Target: a lipocalin-like domain-containing protein from Streptomyces, possibly a single domain of it: MPLPRSRSDRDAPSPLPAAAGVWRALVRRPRETSTATFVLGPRGTAVLLSGTAGHGSWSTTDTGVFSYRITEPLIGADGRCTGWVDVDQTGVLRGAVFTSRGVSRVHDARGVLRSRVPVAVLARRWE

Starting nanobody, numbered sequentially along the chain: DVQLVESGGGLVQPGGSLRLSCAASESIANFIVMAWYRQGPGEQRELVAVITSDGSTGYADSVKGRFTISRDNAKNMVYLLMSNLRPEDTAVYYCNRNLRGPWGQGTQVTVSS

Predicted starting complex, target first:
Amino acid sequence: MPLPRSRSDRDAPSPLPAAAGVWRALVRRPRETSTATFVLGPRGTAVLLSGTAGHGSWSTTDTGVFSYRITEPLIGADGRCTGWVDVDQTGVLRGAVFTSRGVSRVHDARGVLRSRVPVAVLARRWE
Amino acid sequence: DVQLVESGGGLVQPGGSLRLSCAASESIANFIVMAWYRQGPGEQRELVAVITSDGSTGYADSVKGRFTISRDNAKNMVYLLMSNLRPEDTAVYYCNRNLRGPWGQGTQVTVSS
């Protein structure tokens, strides 16, 4: 894959992604804290592993600042998709740790927005 | 769906090495993540190593510096090179693409003098 893709944001020269790697995280929501694994690829893929697998993208927005957007399917007890969550986070990288904050938007299977959940993440590089 | 078949396990002395293989029934080029897990006797399955499609890797603290995960997209293979093996590495080892089931049969690694 050569350099930047053809979309206009990707045509601009970008700094190399500093947050690339595998991260073990605590994910804090208003009613629960859970653990997850974030995989941030050097070409901007993002994977969130927390029981289900979410997929999306990430990018550096400033020195030590990055954002990620991930879509997680919601899977019911019968294995069927009952909706999805759009995860939007802005993170700050400091050495082997990042923190991020954002809002997750929960949609039902028809795509109707049902709730907005504030989410904070504390992650350590999982070597 | 995709089938993953583990192989390469065996009986080895402490300090020894093994290379585990994970053969996929279809192209792994589209798998964003592949991972190795292990399950020791009476224990829950634990994540050992992970590799992304763009080559980033991660390891559990207990195996860092001793194990290496790799992938060969042309051969549809994922590998786990284990070195300096210890008795506590004794387990059935599994590979998986989504860090959850369904699980294959696994491959037994036994480290014993």

Structures and outcomes are computed rather than measured, with each effect drawn from a comparison of predicted interfaces.

## Design 1: G58N

The template, meaning the best design so far, is the starting nanobody. It has no reliable pose, so CDR2 residue G58 has no assignable contacts. With G58N, the binder is predicted to be looser than the template. The pose stays uncertain and offers no explanation.

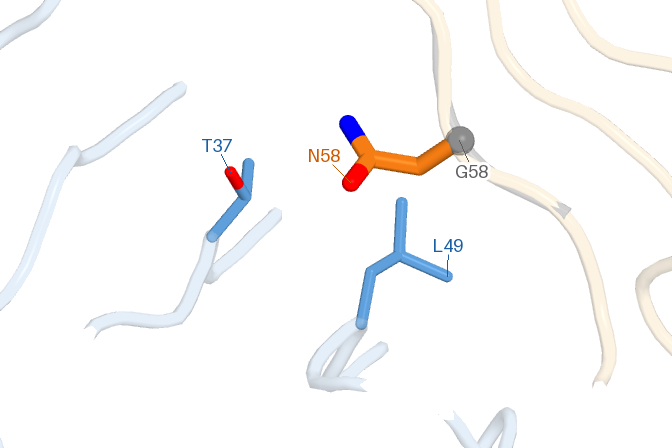
G58N near target T37 and L49, with the old binder laid onto the new pose (old side chain gray, new orange, target blue). Only one of the repeated predictions is pictured each time, with dashes for its possible hydrogen bonds; the discussion ignores those that don't recur across predictions.

## Design 2: G58R

Consider G58R, a long, positive side chain at the same unplaced glycine. Predicted affinity falls relative to the template. Again the model cannot place the binder with confidence.

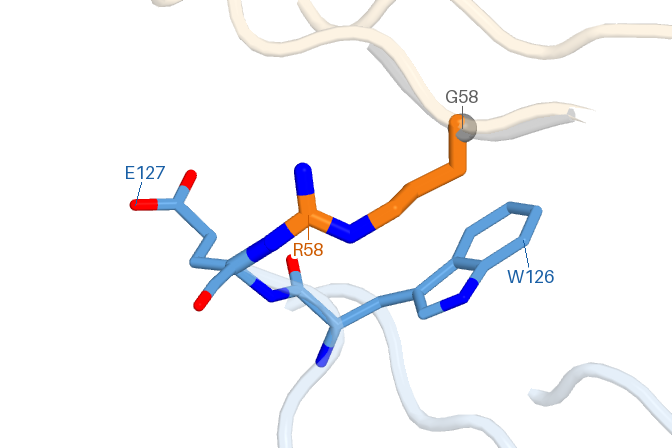
G58R near target W126 and E127, with the old binder laid onto the new pose.

## Design 3: T52R/D54F

T52R/D54F enlarges two CDR2 residues whose partners are unknown. The pair weakens the predicted association. No dependable pose emerges, and the effects of the two changes cannot be separated.

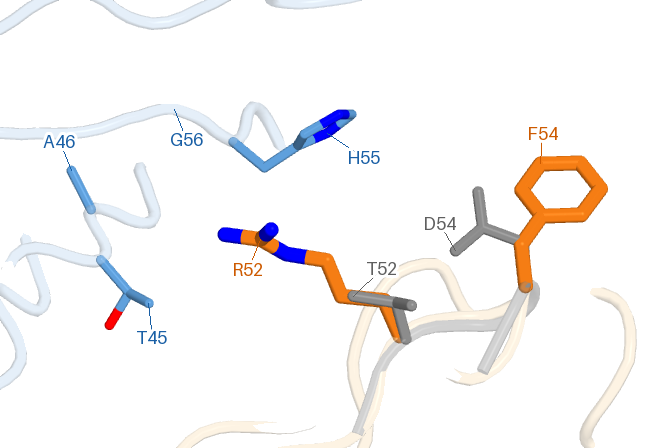
T52R/D54F near target T45, A46, H55 and G56, with the old binder laid onto the new pose.

## Design 4: I32M

I32M puts an unbranched, flexible side chain in CDR1, where I32 has no established contacts. Binding is modelled as looser than the template's. The docking remains too doubtful to say why.

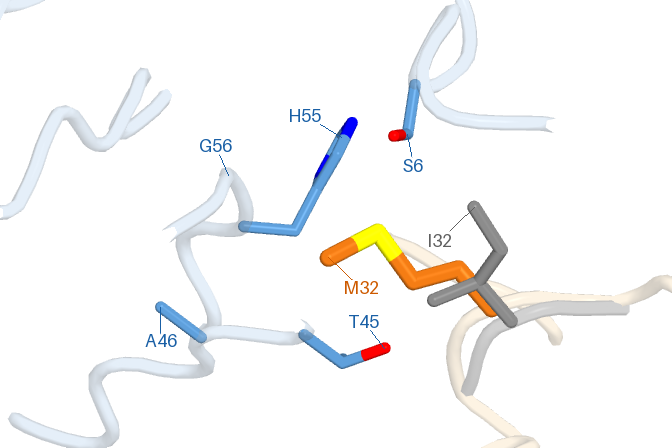
I32M near target T45, H55 and G56, with the old binder laid onto the new pose.

## Design 5: T57L

Consider T57L, which removes a hydroxyl from a CDR2 position with no known partner. Predicted affinity is essentially unchanged. The pose is still unresolved, and the starting sequence remains the template.

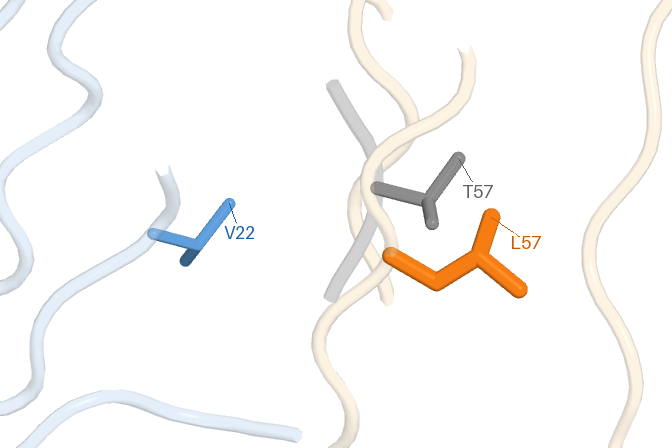
T57L near target V22.

## Design 6: T52I/S56A

T52I/S56A replaces two hydroxyl-bearing CDR2 residues, neither reliably placed, with nonpolar ones. Together they strengthen the predicted association, and this design becomes the template.

A credible pose appears. Binder I52 rests against target V39, T45 and V47, while A56 grazes target V39, G41 and P42. This largely nonpolar patch plausibly suits hydrocarbon better than hydroxyls, though neither change can be credited alone.

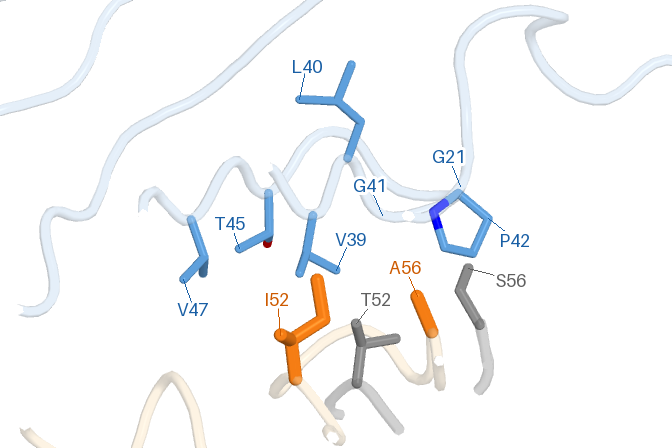
T52I/S56A with target V39, G41, P42, T45 and V47.

## Design 7: I32V

I32V shortens the binder residue that now lies against target H55. Predicted binding is on par with the template, which is retained.

V32 still reaches H55, so the extra carbon seems dispensable. Elsewhere, binder L47 and V50 meet target L49, V50 leaves target V39, and binder D61 hydrogen-bonds to target W126, with no clear net benefit.

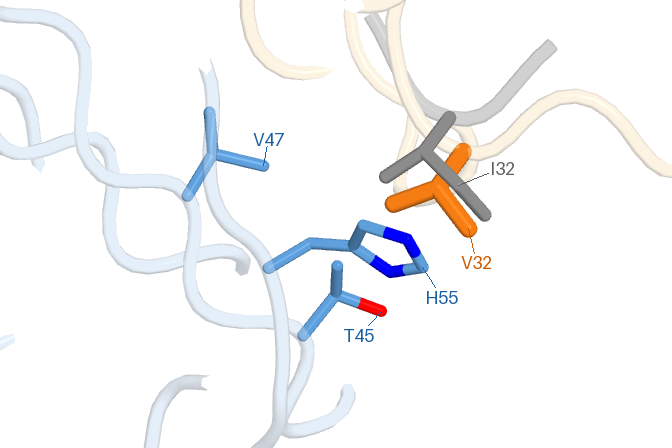
I32V with target T45, V47 and H55.

## Design 8: D54F

Consider D54F alone. Binder D54 nestles against target G41, R43 and T45. It hydrogen-bonds to the backbones of R43 and T45 and to the T45 side chain, while its own backbone bonds to R43. Predicted affinity drops sharply relative to the template.

The pose is no longer trustworthy. A bulky ring cannot replace the carboxylate's hydrogen bonds and may crowd this target turn.

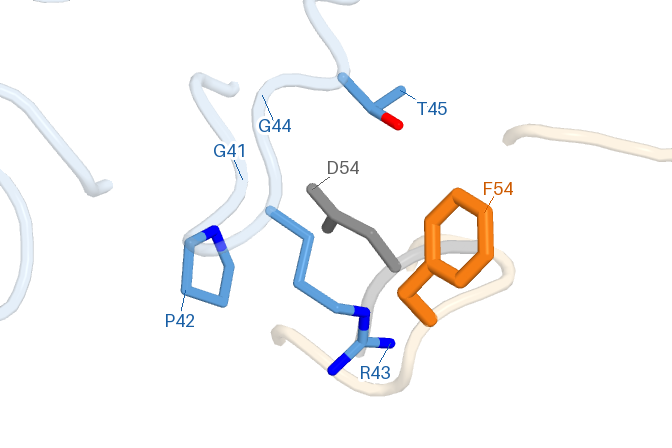
D54F near target G41, R43 and T45, with the variant laid onto the template's pose.

## Design 9: I32L

I32L moves the branch point of the side chain touching target H55. It weakens the predicted association.

L32 still meets H55, so the contacts do not explain the loss. Since valine is tolerated and methionine also fares worse, branching next to the backbone may suit this position.

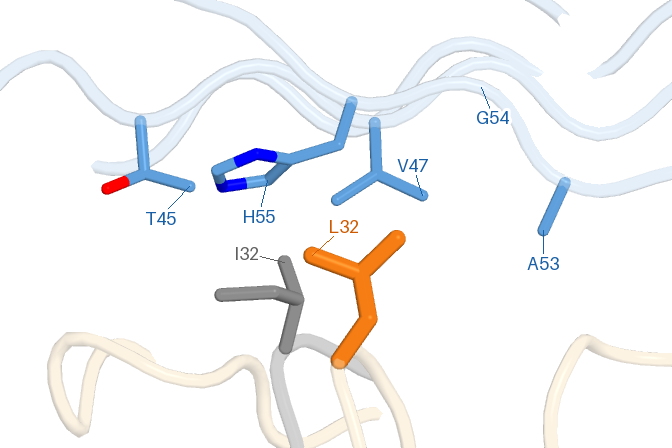
I32L with target T45, V47 and H55.

## Design 10: D54Y

D54Y puts a hydroxyl-bearing ring in place of the aspartate bonded to target R43 and T45. The binder is predicted to be far looser than the template.

As with phenylalanine, the model loses confidence in the pose. A distant hydroxyl is apparently no substitute for a compact carboxylate.

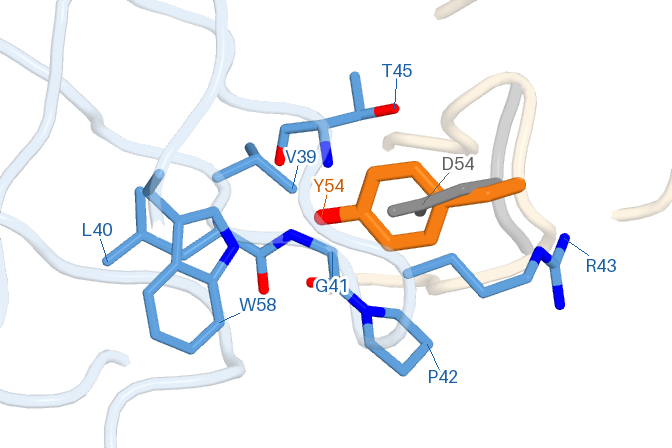
D54Y near target G41, P42, R43 and T45, with the variant laid onto the template's pose.

## Design 11: L99E

Consider L99E in CDR3, where the leucine leans on target L49. Predicted affinity rises greatly, and the change joins T52I/S56A in the template.

E99 keeps the L49 contact, adds target G51 and forms a backbone-to-backbone hydrogen bond with it. Binder N98 gains target T52, while binder K64 loses its hydrogen bond to the backbone of target E127. A backbone bond does not require glutamate, so the flexible, polar side chain may help indirectly by letting CDR3 settle closer.

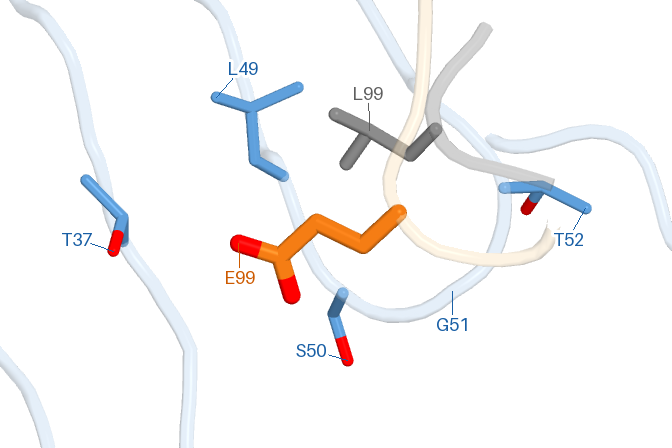
L99E with target T37, L49, S50, G51 and T52.

## Design 12: E99F

E99F puts an aromatic ring where glutamate meets target L49 and G51. It greatly weakens the predicted association.

F99 retains only L49. Both it and binder R100 lose their backbone bonds with target G51, and binder N98 leaves target T52. A new hydrogen bond from binder D54 to the target G44 backbone does not compensate. Like leucine, phenylalanine seems less able to seat CDR3 against this loop.

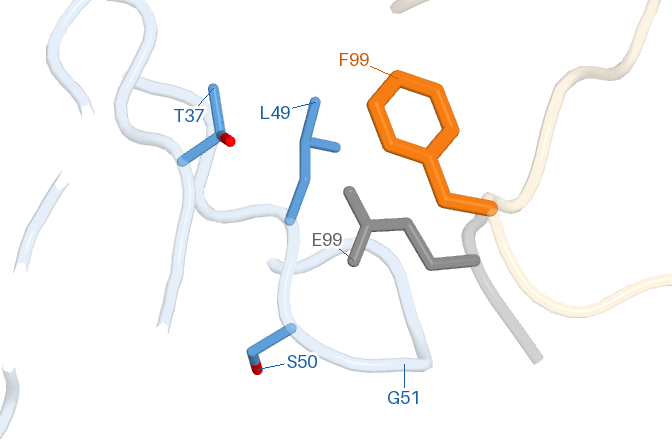
E99F with target T37, L49, S50 and G51.

## Design 13: R97K

R97K keeps the positive charge on a CDR3 residue that only brushes target L49 and A53. Predicted binding matches the template's, and R97 stays.

K97 just skims A53. The position is probably too peripheral for so conservative a swap to matter.

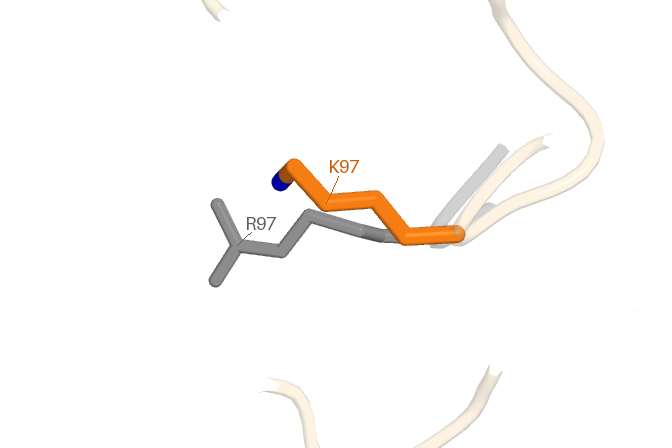
R97K, with no target residue close enough to be drawn.

## Design 14: G58F

Consider G58F, at a glycine now in faint contact with target V22 and W126. Predicted affinity is much higher, and the change is carried into the template.

F58 lies against target G21, V22, V39 and E127. Binder I32 gains target V47, and binder E99 hydrogen-bonds to target T37 and, backbone to backbone, to target L49. Binder V50, I52 and D54 lose touch with target V39, V47 and G41, respectively.

The ring probably covers nonpolar strand surface that glycine leaves bare. Polar asparagine and arginine would suit it less well, although those changes were made on the unsettled starting sequence.

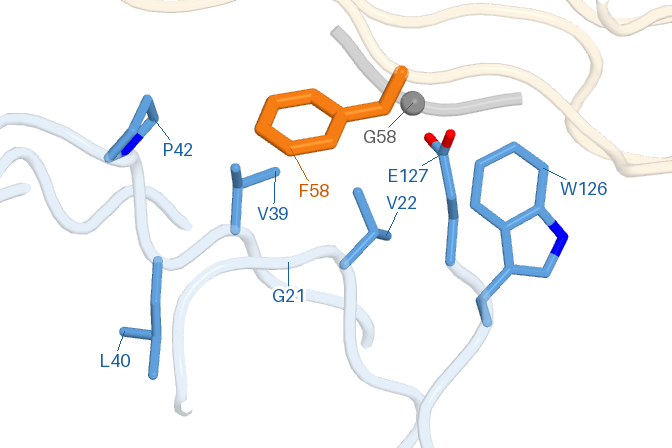
G58F with target G21, V22, V39, W126 and E127.

## Design 15: D54P

D54P replaces an aspartate that now simply rests against target R43. The predicted association weakens, so D54 stays.

P54 touches R43 too, and binder N98 picks up target L49, so the contacts give no clear cause. Losing a negative charge beside the arginine, or constraining the CDR2 backbone, may be responsible.

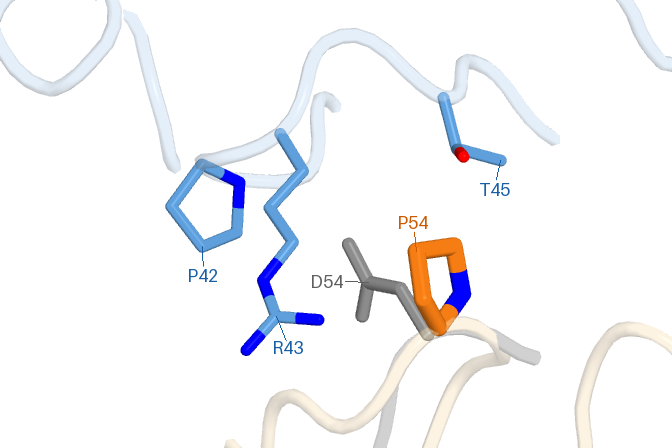
D54P with target P42, R43 and T45.

## Design 16: N98G

N98G removes a CDR3 side chain that lightly touches target L49 and G51. Predicted binding is about level with the template, which stands.

G98 still grazes L49, suggesting that the asparagine contributes little here.

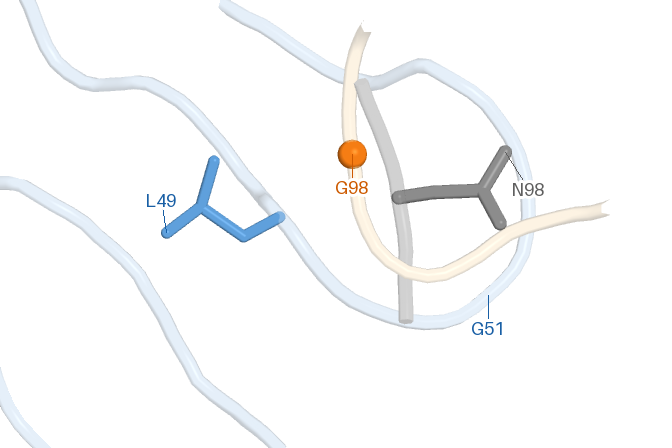
N98G with target L49 and G51.

## What the target wants

The best design overall is T52I/S56A/G58F/L99E. It has a confidently modelled interface and is predicted to bind far better than the starting nanobody.

Its sequence: DVQLVESGGGLVQPGGSLRLSCAASESIANFIVMAWYRQGPGEQRELVAVIISDGATFYADSVKGRFTISRDNAKNMVYLLMSNLRPEDTAVYYCNRNERGPWGQGTQVTVSS

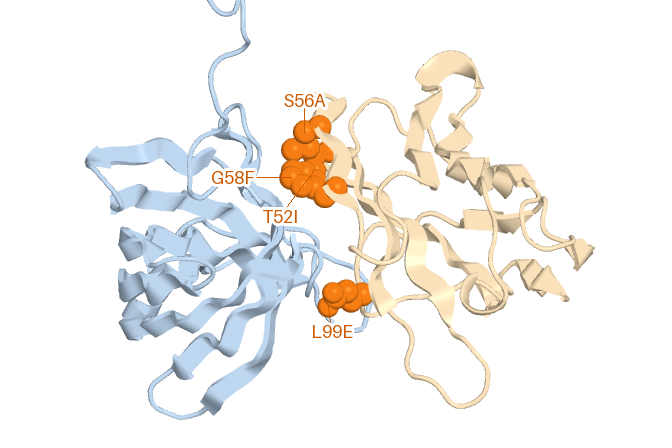
The final complex, with the target pale blue, the binder pale orange and the side chains that differ from the start as orange spheres.

The predictions favor nonpolar cover for the target's strands. In CDR2, that means an aromatic F58 over target G21, V22, V39 and E127, plus the jointly introduced I52, on target V39 and T45, and A56, on target P42. In CDR1, I32 meets target V47 and H55, with valine an acceptable substitute in an earlier template, and V33 covers target V47 and L49. Framework L47 and A60 lie against target W126.

Polar residues complete the modelled interface. Binder E99 forms a salt bridge with target R24, a hydrogen bond to target T37 and a backbone bond with target L49. Binder D54 sits beside target R43, while target E127 takes a salt bridge from binder K64 and a hydrogen bond from the Y59 backbone.

The predictions disfavor aromatics or proline at binder position 54, leucine or phenylalanine at 99, leucine or methionine at 32 and, on the starting sequence at least, asparagine or arginine at 58. The changes tried at 57, 97 and 98 make little predicted difference.